Designing a minibinder for a DUF995 domain-containing protein

The target is a DUF995 domain-containing protein from Burkholderiales.

Target sequence: MVMKTSMLLTAVCVALTMSAATAQARVKPRTVTRVLIQEVGKSDDEDLREGCKTFRVSRNDVARFFLKAYPVPAKIGAHDRYSPCHAKGVVEFSDNTRGHWKISSGGTGTLYWDTGDVVTLFYPGYTWRDPFECTYGLSDQGEC

Starting binder sequence: MTLEEFVKKFLKDEELREAHAKKPIFGPLANPDLTNEQIAEKFFELYPEEAKEFLKNFLEFKKQ

Nothing here was tested in a laboratory: all structures and effects on binding are computed.

1. Q: In the starting binder, loop residue P24 hydrogen-bonds through its backbone to target R30 and rests against target F93, L111, W113 and L121. Binder F26 grazes target P29, and binder K42, in helix 3, touches target V27. What does P24Q+F26W+K42Q do?

A: It is expected to hurt, and no reliable binding pose emerges. Polar glutamine probably suits proline's hydrophobic surroundings poorly, though any of the three substitutions could be responsible. The starting design remains the parent sequence, the best so far and the basis for the next step.

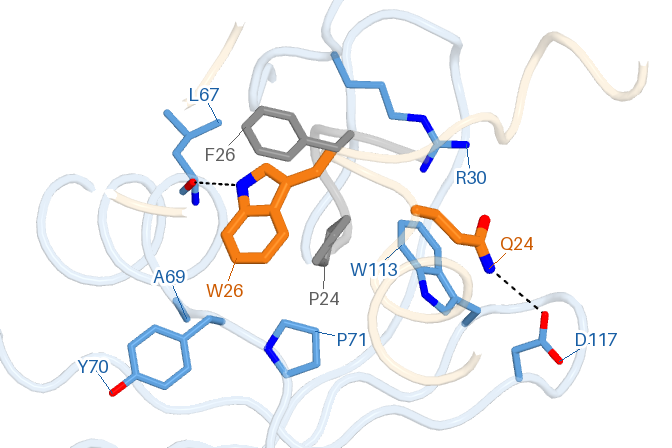
P24Q and F26W near target R30, L67, P71 and W113, with old side chains in gray, new ones in orange and target residues in blue. Here and below, any dashes link polar atoms that lie close in one sampled model; the text follows the consensus of the predictions, so the two can differ.

2. Q: Binder E53, in helix 4, only brushes target K68. How does E53D fare?

A: This substitution is expected to hurt, and the binder's placement becomes uncertain. Aspartate keeps the charge but is shorter and less favorable in helices, which may matter; so faint a contact explains little.

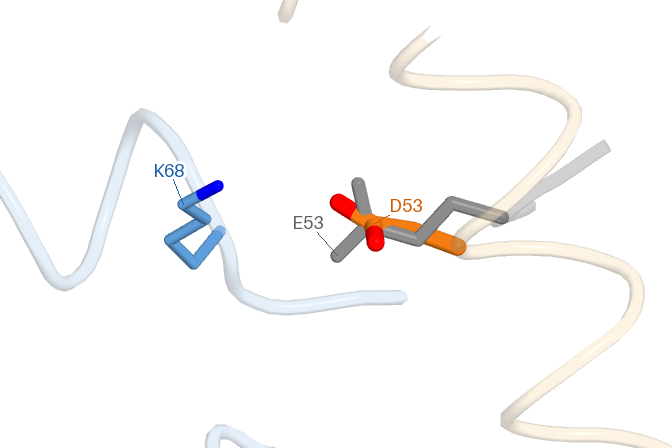
E53D, overlaid on the parent's pose, beside target K68.

3. Q: Binder K22, in helix 2, lies against target P71, and binder loop residue Y47 against target P29. What follows from K22A+Y47R?

A: The pair is expected to hurt badly, leaving no dependable pose. Alanine removes most of lysine's packing surface, while arginine brings positive charge toward target K28 and R30. Either could account for the loss.

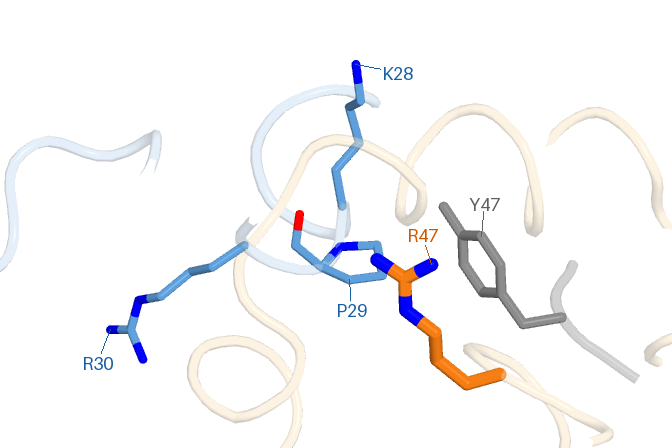
Y47R, overlaid on the parent's pose, with target K28, P29 and R30.

4. Q: Binder loop residue K23 hydrogen-bonds to the backbone of target L67, K68 and A69 and touches P71. In binder helix 3, K42 meets target V27, while L46 has no lasting contact. What is the effect of K23N+K42A+L46E?

A: Together they are expected to help, and this becomes the parent sequence. N23 keeps only the P71 contact, and neither A42 nor E46 steadily touches the target, but binder I25 gains target F66 and F93. The loop may seat better, or a less positive binder may suit this lysine- and arginine-bearing surface. No single substitution can take the credit.

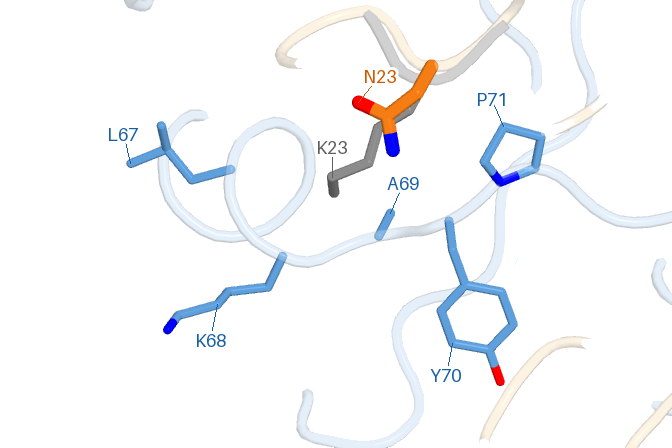
K23N beside target L67, K68, A69, Y70 and P71.

5. Q: Binder L3, in helix 1, makes no regular contact with the target. Does L3K matter?

A: It is expected to make no real difference. The lysine also stays clear of the target, which probably explains the tolerance. The parent sequence keeps L3.

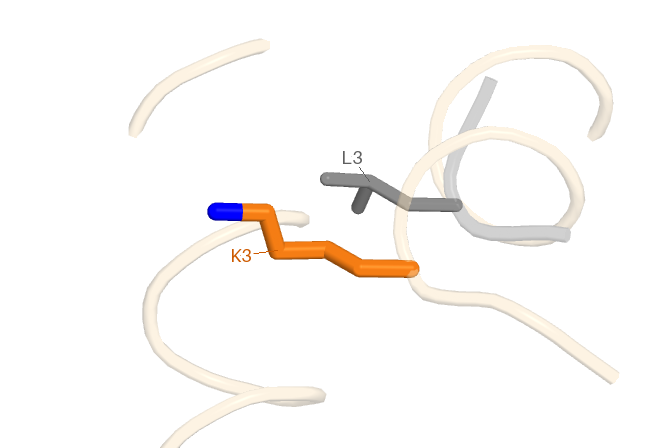
L3K, with no target residue near enough to draw.

6. Q: In the parent sequence, binder loop residue F26 now packs against target P29. What happens with F26V?

A: Valine is expected to hurt. It only skims P29, suggesting that a small branched side chain cannot replace the broad face an aromatic ring offers to proline.

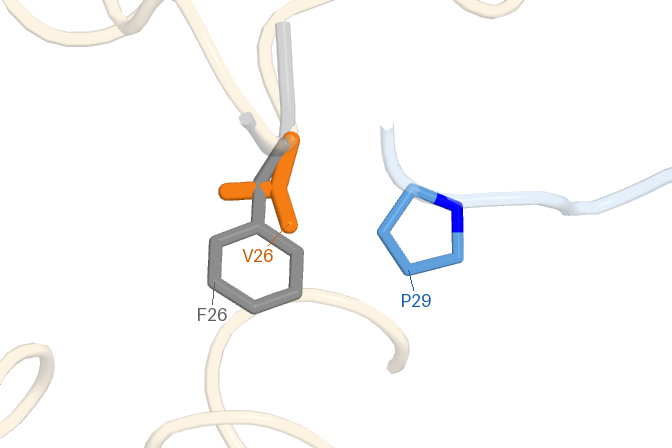
F26V next to target P29.

7. Q: Binder F26 leans on target P29, whereas binder loop residue D33 has no consistent partner on the target. What about F26Q+D33T?

A: This combination is expected to hurt severely, and the complex cannot be modelled with confidence. Losing the ring is a plausible cause, as in step 6, although D33T may also disturb the loop.

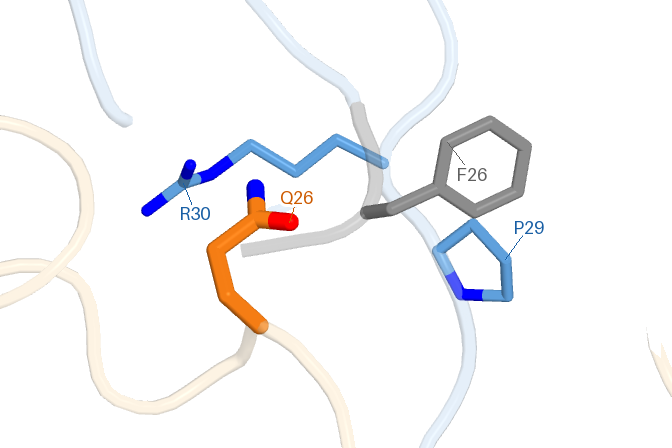
F26Q, overlaid on the parent's pose, near target P29 and R30.

8. Q: Binder loop residue I25 forms a backbone-to-backbone hydrogen bond with target R30 and packs against R30, F66, L67 and F93. Its neighbor F26 covers target P29. How does I25M+F26S turn out?

A: The two are expected to hurt greatly, and no trustworthy pose results. Methionine is hydrophobic but more flexible than isoleucine, and serine discards the ring, so both could loosen the loop.

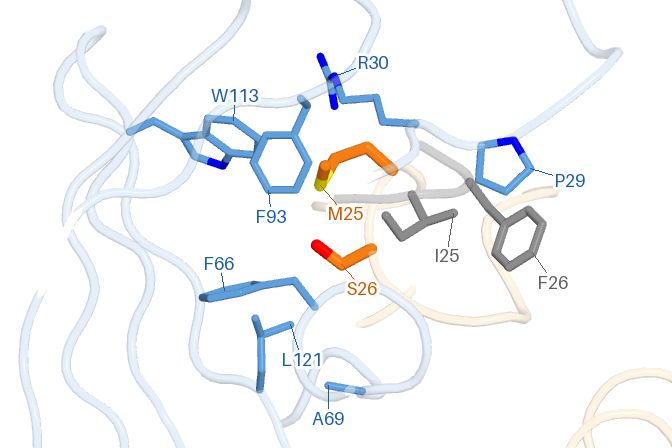
I25M and F26S with target P29, R30, F66 and F93.

9. Q: Binder I25 sits among target F66, L67 and F93, with R30 alongside. What does I25D do alone?

A: Aspartate is expected to hurt a great deal, leaving the binding mode unresolved. Burying a charge among hydrophobic side chains probably costs more than any attraction to R30 could repay.

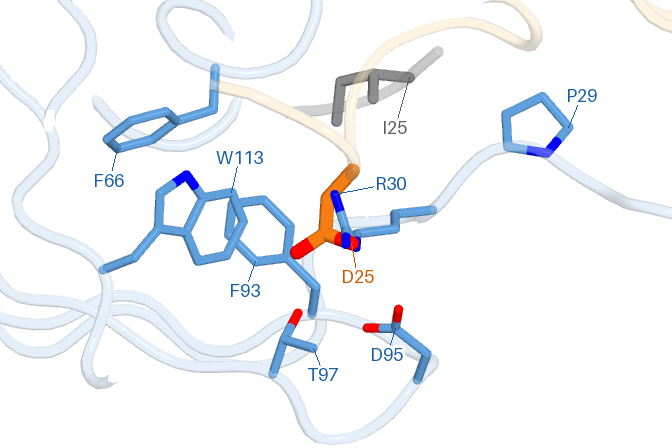
I25D, overlaid on the parent's pose, near target R30, F66, F93 and D95.

10. Q: Binder P24 nestles against target F93, L111, W113 and L121, and binder Y47 against target P29. Binder F54, in helix 4, has no steady target contact. What comes of P24E+Y47F+F54Q?

A: The set is expected to hurt heavily, with no convincing pose. Glutamate in a hydrophobic pocket is the obvious suspect, but losing the Y47 hydroxyl or the F54 ring could also unsettle the binder's fold.

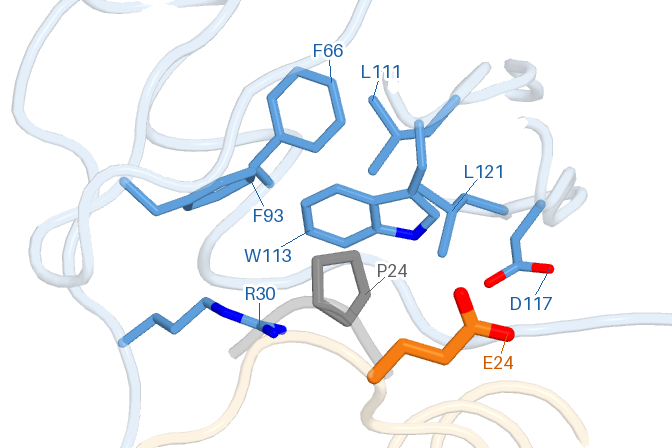
P24E, overlaid on the parent's pose, among target F93, L111, W113 and L121.

11. Q: In the binder's loop, N23 touches target P71 and L29 touches target K28 and P29. Binder K62, in helix 4, has no persistent contact. How does N23S+L29F+K62E compare?

A: It is expected to hurt markedly, and the binder finds no well-defined position. A smaller residue at 23 or a bulkier one at 29 might spoil the loop's fit, but the effects cannot be separated.

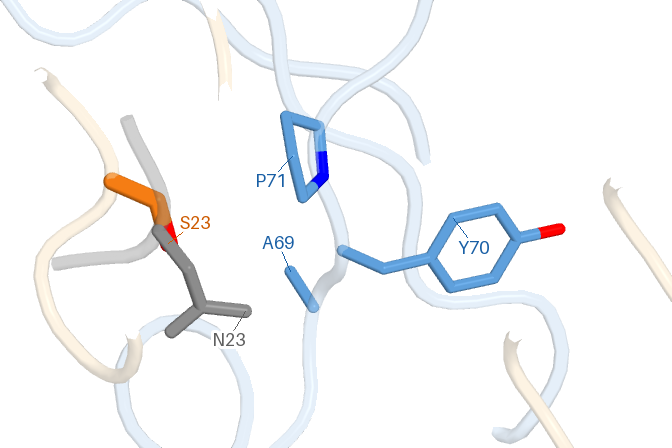
N23S beside target A69, Y70 and P71.

12. Q: Binder P24 occupies the pocket by target W113, and binder F26 rests on target P29. What is the result of P24S+F26I?

A: These substitutions are expected to hurt badly; the predicted pose is unreliable. Serine gives up proline's rigidity and nonpolar surface, while isoleucine may share valine's shortcoming in step 6.

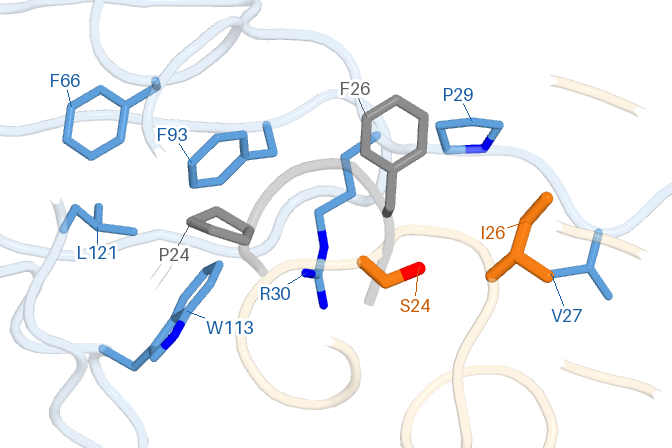
P24S and F26I, overlaid on the parent's pose, near target P29, R30, F93 and W113.

13. Q: Binder P24 contacts target F93, L111, W113 and L121, and binder loop residue N31 just reaches target V27. What does P24F+N31L bring?

A: It is expected to hurt severely, and no arrangement is predicted with assurance. Hydrophobicity alone may not suffice at 24, where proline's compact shape and constrained backbone could matter. N31L may contribute too.

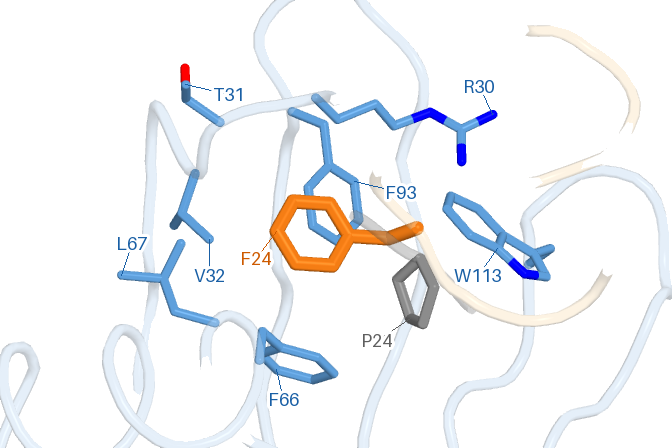
P24F, overlaid on the parent's pose, near target R30, F66, F93 and W113.

14. Q: Binder P24 lies against target W113 and its neighbors, binder L29 against target K28 and P29, and binder F61, in helix 4, against target Y70 and I76. How does P24S+L29M+F61W do?

A: The trio is expected to hurt greatly, again without a credible pose. It shares P24S with step 12, which points toward the lost proline without clearing the other two substitutions.

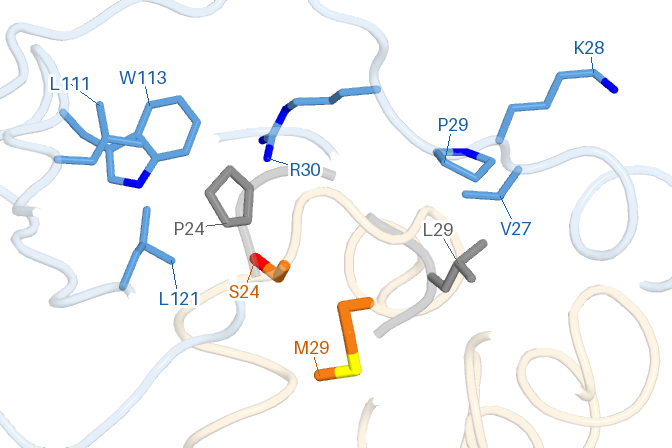
P24S and L29M, overlaid on the parent's pose, with target K28, P29, R30 and W113.

15. Q: Binder K22 touches target P71 and V119, and binder N57, in helix 4, touches target Y70. The binder's last residue, Q64, grazes target D80. What follows from K22E+N57M+Q64F?

A: This is expected to hurt substantially, and where the binder sits is unclear. Glutamate at 22 might be repelled by nearby target D117, though the other changes confound that reading.

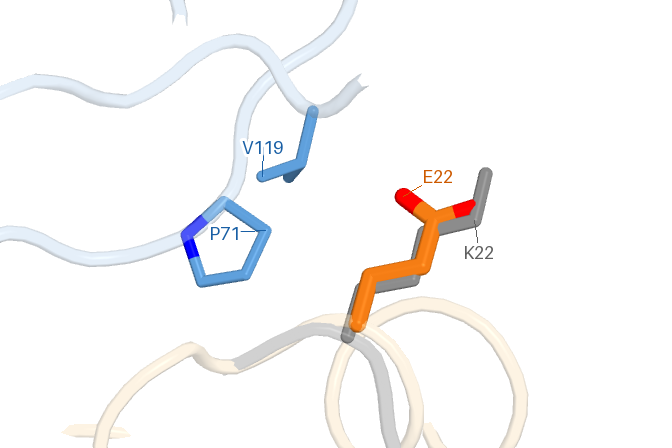
K22E beside target P71 and V119.

16. Q: Binder loop residue T35 makes no lasting target contact, while binder F61 packs against target Y70 and I76. What is the effect of T35S+F61E?

A: The pair is expected to help greatly and becomes the parent sequence. E61 forms a salt bridge with target R81 and packs against V72 and I76; S35 stays off the target. Binder K22 gains a backbone hydrogen bond to target W113 and contact with D117, and binder N23 a backbone hydrogen bond to target R30. Binder I25 loses its packing against R30 and F93. The salt bridge is the likeliest explanation, although F61E is not tested alone.

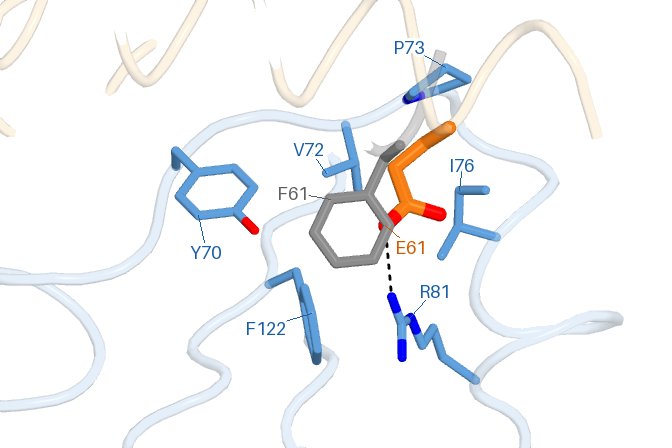
F61E among target Y70, V72, I76 and R81.

17. Q: Binder K56, in helix 4, has no steady contact with the target. What does K56E do?

A: The charge reversal is expected to help, and it joins the parent sequence. E56 has no steady contact either, but binder E53 now packs against target Y70. The benefit seems indirect, perhaps from a shift in the helix or a better charge match with the target's basic residues.

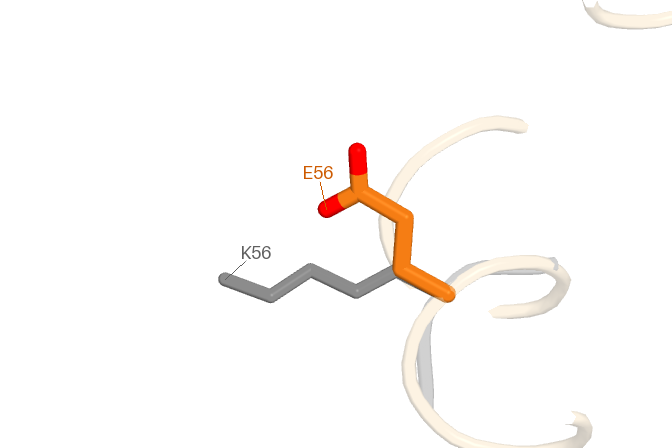
K56E, with no target residue close enough to show.

18. Q: Binder K22 now hydrogen-bonds through its backbone to target W113 and lies against D117 and V119. How does K22Y fare?

A: Tyrosine is expected to hurt badly. It keeps both packing contacts and adds a hydrogen bond to D117, but the bond to W113 disappears. Binder E61 also loses its close approach to like-charged target D80, with no net benefit. Lysine's flexibility and positive charge may suit this spot by D117, consistent with steps 3 and 15.

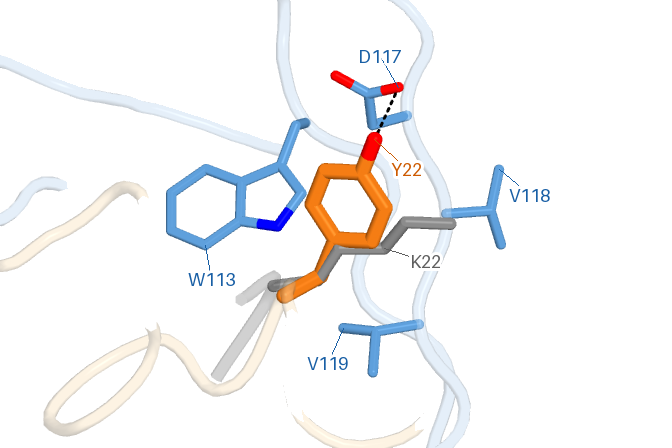
K22Y with target W113, D117, V118 and V119.

The best design is the one from step 17, carrying K23N+T35S+K42A+L46E+K56E+F61E. Its interface is modelled with confidence, and it is predicted to bind far better than the starting binder.

Final binder sequence: MTLEEFVKKFLKDEELREAHAKNPIFGPLANPDLSNEQIAEAFFEEYPEEAKEFLENFLEEKKQ

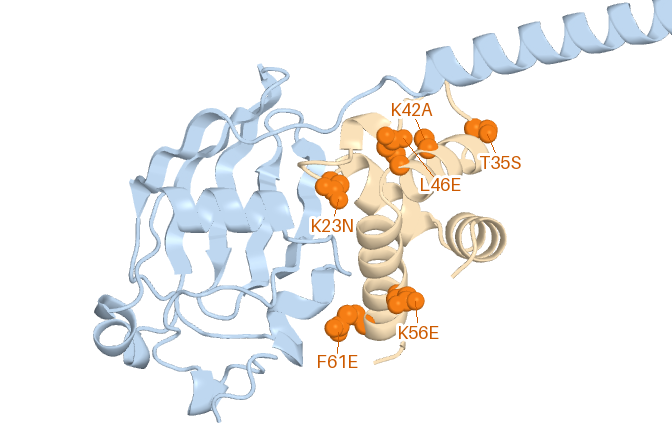
The final complex, with the target in pale blue, the binder in pale orange and side chains that differ from the start as orange spheres.

The predictions favor a binder that engages this target in two places. The first contact comes from binder residues 22 to 26. Compact, rigid P24 sits against target F66, F93, L111, W113 and L121, and hydrophobic I25 against F66 and L67. The backbones of binder N23, P24 and I25 all hydrogen-bond to target R30. On either side, the predictions favor lysine at 22, near target D117, and an aromatic ring at 26, against target P29.

The second comes from binder helix 4, where E53, F54, N57 and F58 cover target Y70 to P73. The predictions favor glutamate at 61, pairing with target R81 despite nearby D80, and glutamate over lysine at 56 and over aspartate at 53.

They argue against aspartate at 25, valine at 26 and tyrosine at 22, each tested alone. Replacing P24 also looks risky: every such variant is expected to hurt, though each carries other substitutions as well.